# Side-chain changes in a minibinder for phenylglyoxylate dehydrogenase

The target was the gamma subunit of NADH-dependent phenylglyoxylate dehydrogenase from Aromatoleum evansii, or possibly one domain of it. Its binding site spanned helical surfaces, a strand and the neighbouring loops.

Target sequence: MYEVRFHGRGGQGSVMASGMLAAAMVEEGKYAVSIPSFGFERRGAPVVSFLRMSDREIRQLTNIYQPDCIVCVDPTLTKSVDIFAGMKAGGTLVQATHHPLSELALPDCVSTVGLLDAVKIALEIFKRPITNTLMLGAFAKTTGVVSLESLKRALEDSEFRDAGLAQNMTALERGYAEVAVHHIERRAAA

The starting design was a helical minibinder of 85 residues: SAARRRIKNERLFRGVAQAAAYIAEQVRGNPELARQAAKFIHVQMKAEFGRGPRDSTVERLVRVLRERNLELAEALEEVAREDRQ

Predicted complex (target, then binder):
Amino acid sequence: MYEVRFHGRGGQGSVMASGMLAAAMVEEGKYAVSIPSFGFERRGAPVVSFLRMSDREIRQLTNIYQPDCIVCVDPTLTKSVDIFAGMKAGGTLVQATHHPLSELALPDCVSTVGLLDAVKIALEIFKRPITNTLMLGAFAKTTGVVSLESLKRALEDSEFRDAGLAQNMTALERGYAEVAVHHIERRAAA
Amino acid sequence: SAARRRIKNERLFRGVAQAAAYIAEQVRGNPELARQAAKFIHVQMKAEFGRGPRDSTVERLVRVLRERNLELAEALEEVAREDRQ
């Protein structure tokens, strides 16, 4: 079981991203359950979305309180939201940011980090800060749990296909190619 | 192929229906949360199904939800109807 929690703001497509990832996992012959989070959501307000992936049928249907992986598609959320709440030791972070690893305050539970200046790249491709597809590419490279090919097939079938498929395909490829992946070595307990 | 896509779509529907059933319990007795949840469920279906969910797929999910949470089922019907405009 691999459990992912997506963090973003209303209107940034984090729910869309987790759904596309679920479709990509099924393309690989695996099982996925995506659960959009809800509440008094407004445009710009923090939102979460959950994804479970497995080689076997998934019976656990609750919210994800102890994720293996956090994907944060917005560079400003960490100022007001503890995106790391409940994260498992040895976890993976995929973060939209222009900051280098040395400037990030990461808890000890984070062992792998994928960093992408997704806003800058989104402005180059779309002229708008549409980061969700970029962050899916970064996720694939950082975690290796899904192939870029499966994401491309899911994207070709998606609701965005006619309204900018070429731009979104470029974003997916650039996110995969340009993410900076860091592995944080941790000592065994003394 | 069409056969492979049909198998994929059935597996996706099973996952979506499982998630929606869980959500139906979480929003029980709260019409405002049910309306918000319906919007997100519909966005999720558009993301997971190729070319968006067919009307028959949305109707199938609504039927599943009517037995669990009528307010959520009706909210999903309304969201889907508005989107077809």

All structures and binding effects described here were computed with a model, and none was measured. Each variant was made from the best design so far, called the working design, and compared with it.

## Along helices 1 and 2

The first variant combined R14Q, Q18L and F40A. On binder helix 1, R14 had formed a salt bridge with target E57, while Q18 had hydrogen-bonded to the backbone of target I58 and touched L61. On helix 2, F40 had rested against target V15 and P36.

Predicted affinity rose sharply, and this became the working design. L18 lay along target I58, R59, Q60 and L61, Q14 only grazed target E57, and A40 retained the contact with target P36. Leucine may have suited that loop by covering more nonpolar surface, but the gain could not be assigned to any one mutation.

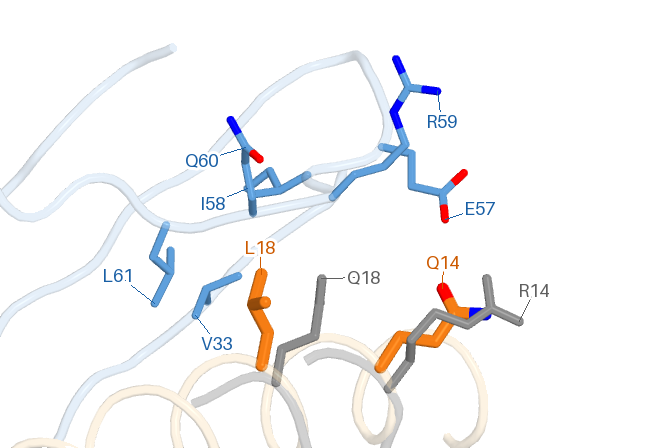
Q18L and R14Q are shown near target V33 and E57 to L61, with old side chains gray, new ones orange and target residues blue. Each close-up shows one of several predicted models, with close polar atoms joined by dashes; the text follows the consensus of the predictions, so the two can differ.

Next, K8I replaced a helix 1 lysine that had lain against target V26 and E27 and formed a salt bridge with the latter. Predicted affinity rose, and the mutation was kept. Isoleucine touched the same two residues, and binder R4 gained a hydrogen bond to the backbone of target E27. Hydrophobic packing was probably worth more here than an exposed charge pair.

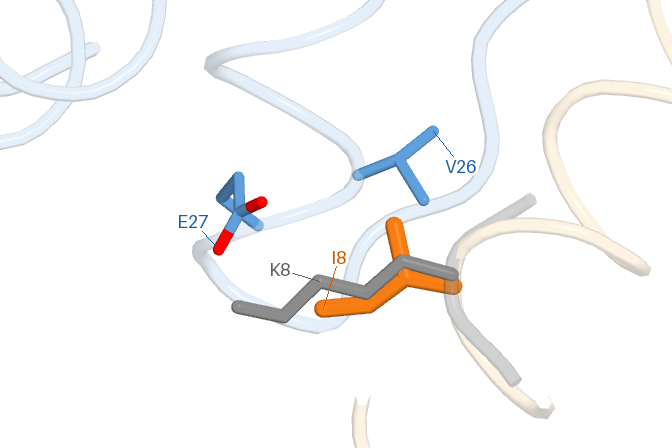
K8I is shown beside target V26 and E27.

## Helix 2 and the loop after it

G52H added a side chain to a loop glycine that had only brushed target E159. Predicted affinity fell slightly, so glycine stayed. Histidine found no lasting partner and, among other shifts, binder R51 lost its backbone hydrogen bond with target D157. Glycine's flexibility may have helped the loop make that bond.

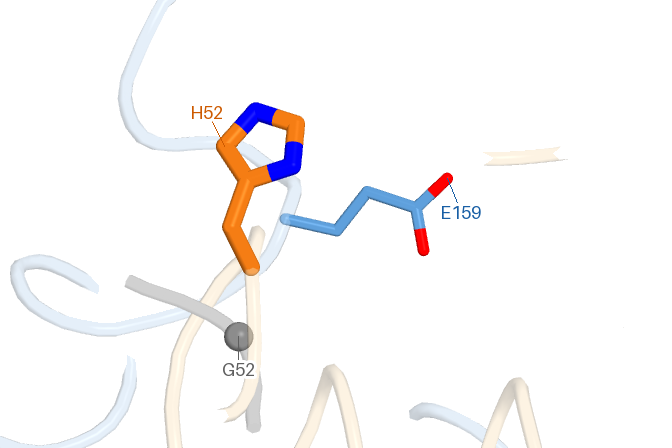
G52H is shown with target E159.

On helix 2, Q44E altered a glutamine that had hydrogen-bonded to the backbone of target S34 and leaned on P36. A steep fall in predicted affinity followed, and the variant was dropped. The model could not place the binder reliably, leaving no new contacts to interpret. Glutamate lacks glutamine's hydrogen-bond donor, and its charge was probably costly to bury against the target backbone.

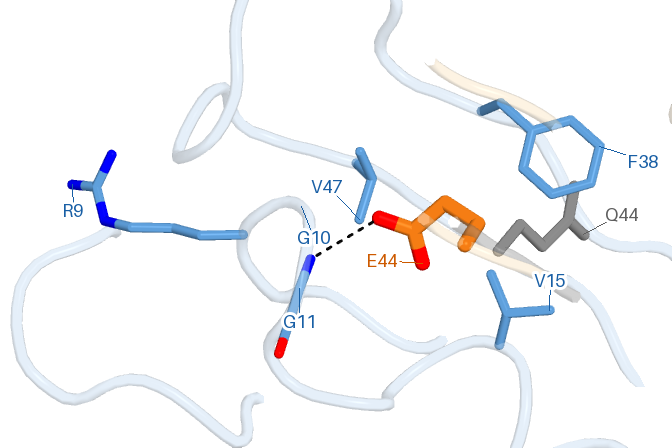
Q44E is shown near target R9, V15, F38 and V47, with the old binder laid onto the new pose.

## Across the two-helix face

Q14E put an acid on helix 1, where glutamine had scarcely reached target E57. Predicted affinity held about level, and Q14 remained. E14 sat near the like charge of target E57, while binder Q36 gained a hydrogen bond to target E41. Water may have screened the repulsion, or the new bond may have offset it.

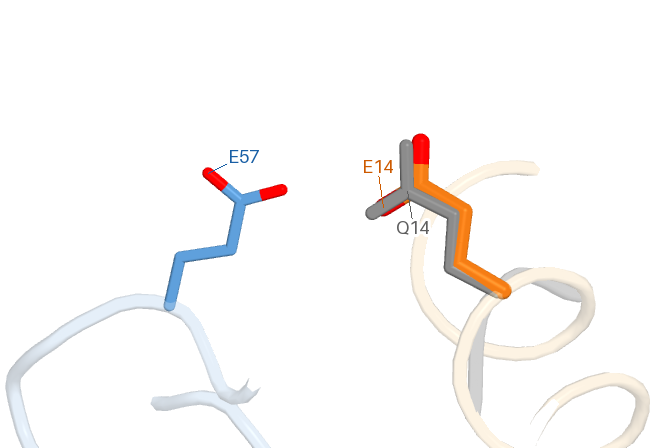
Q14E is shown next to target E57.

L33Q exchanged a helix 2 leucine that had pressed against target F38. There was little change in predicted affinity, and the working design kept leucine. Glutamine made only glancing contact with target F38, G39 and F40, which suggested that close packing from this position contributed little.

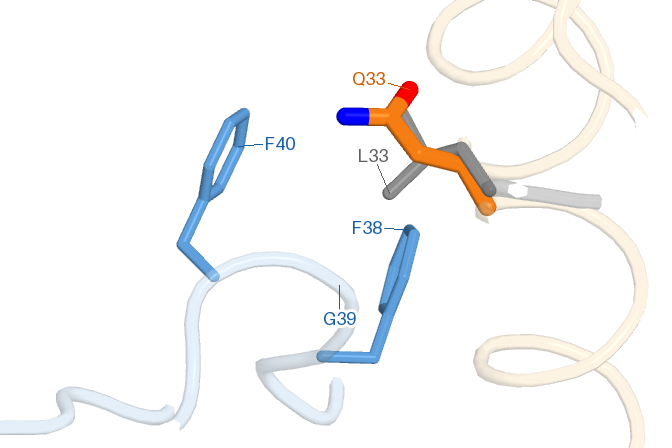
L33Q is shown with target F38, G39 and F40.

Near the start of helix 1, A3E replaced an alanine with no persistent target contact. Predicted affinity was essentially unchanged, and the mutation was not retained. Glutamate found no partner either, presumably because it faced solvent.

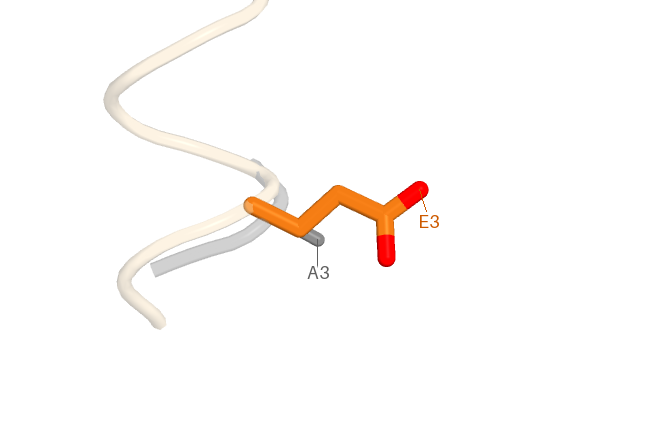
A3E is shown with no target residue close enough to be drawn.

A47T enlarged a helix 2 alanine that had sat against target M16 and G19. This left predicted affinity about where it was, so alanine stayed. Threonine kept both contacts and also reached target M20, while binder E48 lost its contact with target A22. The small gains and losses may have cancelled.

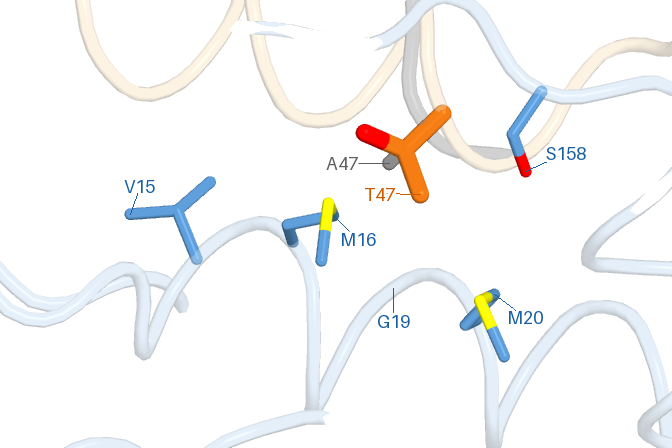
A47T is shown among target V15, M16, G19, M20 and S158.

V27I lengthened a helix 1 valine that had touched target F38. Predicted affinity dipped slightly, and valine was retained. Isoleucine still met that ring, but nearby contacts rearranged, with binder L33 moving from target F38 to target F40. The extra carbon may have crowded an already filled space.

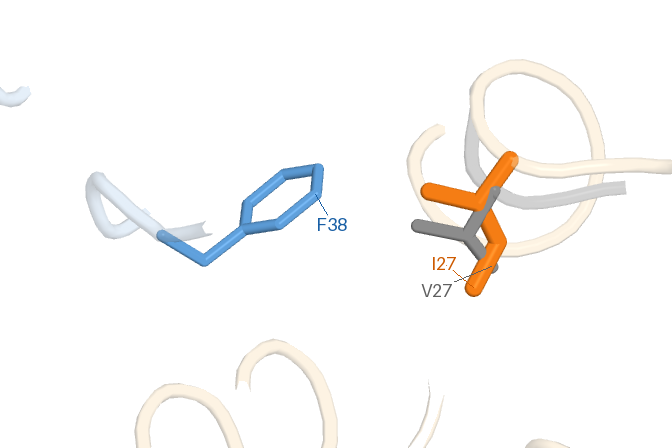
V27I is shown against target F38.

## Around the target's strand

One variant carried R4K, G15F and Y22I, all on helix 1. R4 had hydrogen-bonded to the backbone of target E27, and G15 had lightly touched target A32 and V33. Y22 had lain against target I35 and L61 while hydrogen-bonding to N63.

Predicted affinity fell heavily, and all three mutations were discarded. No trustworthy pose emerged. Phenylalanine plausibly collided with the strand where glycine had allowed a close approach, although the loss of arginine or tyrosine could also have been responsible.

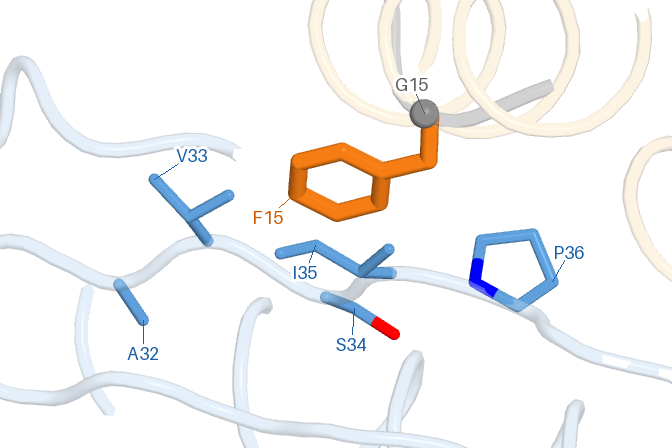
G15F is shown with target A32 to P36, with the old binder laid onto the new pose.

R11E reversed a charge on helix 1. The arginine had packed against target V26 and Y31, hydrogen-bonding to that tyrosine and to the backbone of target G29 and K30. The result was a large drop in predicted affinity, so R11 stayed. The binder's placement became uncertain, probably because glutamate could neither match arginine's reach nor donate hydrogen bonds to backbone carbonyls.

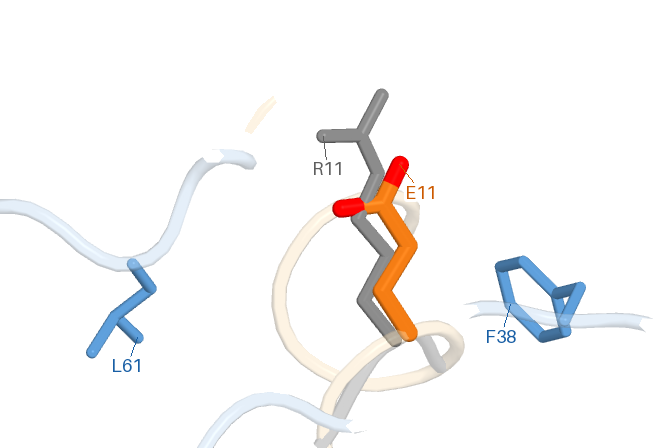
R11E is shown with target F38 and L61, with the old binder superimposed on the new pose.

Q44I, K46N and R51H were then tried together in helix 2 and the following loop. Q44 had engaged target S34 and P36, K46 had formed a salt bridge with target E159, and R51 had shared a backbone hydrogen bond with target D157.

Predicted affinity fell far below that of the working design, which stood unchanged. The model gave no dependable complex. Isoleucine, like glutamate before it, could not donate a side-chain hydrogen bond from position 44. That offered a common explanation, though the other two mutations may have contributed.

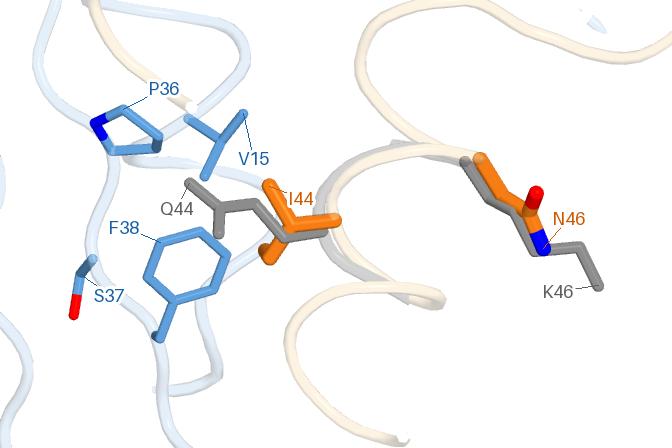
Q44I and K46N are shown near target V15, P36, S37 and F38, with the old binder laid onto the new pose.

## Helix 3 and its neighbours

D55P changed a helix 3 aspartate that had made no sustained contact with the target. Predicted affinity edged upward, and proline joined the working design. It had no steady target contact either, so the contacts did not explain the rise. Proline is often well suited to the start of a helix and may have steadied the backbone there.

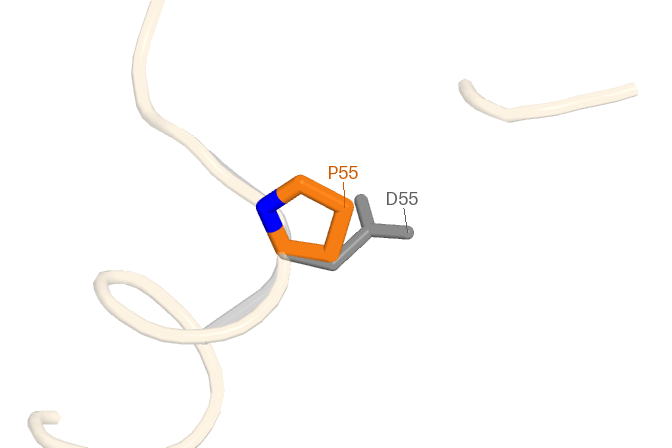
D55P is shown with no target residue near enough to appear.

Another variant combined R11D on helix 1 with Q36V and A37V on helix 2. R11 had held its network around target V26 and G29 to Y31, Q36 had hydrogen-bonded to the backbone of target G39, and A37 had touched target F38.

Predicted affinity dropped sharply, and the variant was set aside. Its pose was too uncertain to interpret. The result echoed R11E and suggested that an acid could not stand in for this arginine, though the effects of the two valines were not isolated.

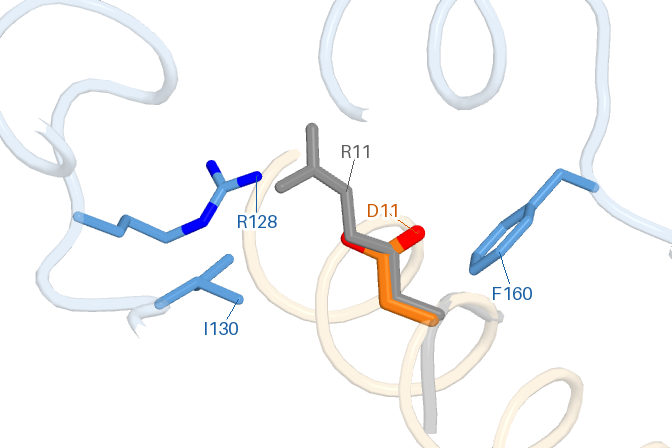
R11D is shown near target R128, I130 and F160, with the old binder overlaid on the new pose.

## The whole interface

The best design carried K8I, R14Q, Q18L, F40A and D55P. Its predicted affinity was far above that of the start, and its interface was modelled with confidence.

Final sequence: SAARRRIINERLFQGVALAAAYIAEQVRGNPELARQAAKAIHVQMKAEFGRGPRPSTVERLVRVLRERNLELAEALEEVAREDRQ

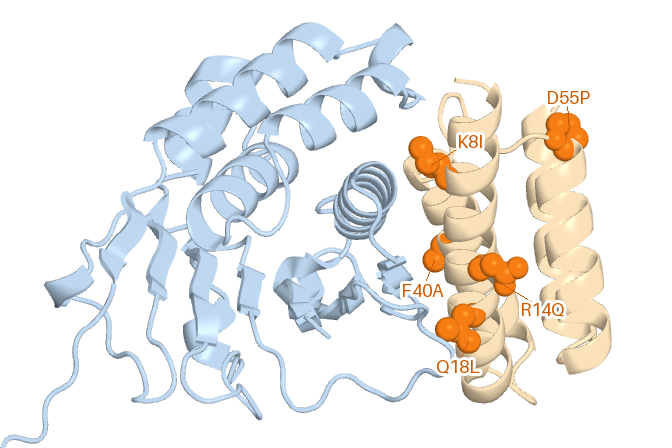
The final complex is shown with the target pale blue, the binder pale orange and the side chains that differ from the start as orange spheres.

The predictions favored a binder with two hydrogen-bond donors directed at the target backbone: R11 at target G29 and K30, and Q44 at target S34. Around them, they favored isoleucine at binder position 8 against target V26 and E27, and leucine at 18 along target I58 to L61, the latter tested only together with Q14 and A40. Smaller preferences were for valine at 27 beside target F38, glycine at 52 and proline at 55.

Binder positions 3, 14, 33 and 47 tolerated the single mutations tried without benefiting. The predictions argued most clearly against acids at 11 or 44 and, more tentatively, against a bulky residue at 15, where the binder passed close to the target's strand.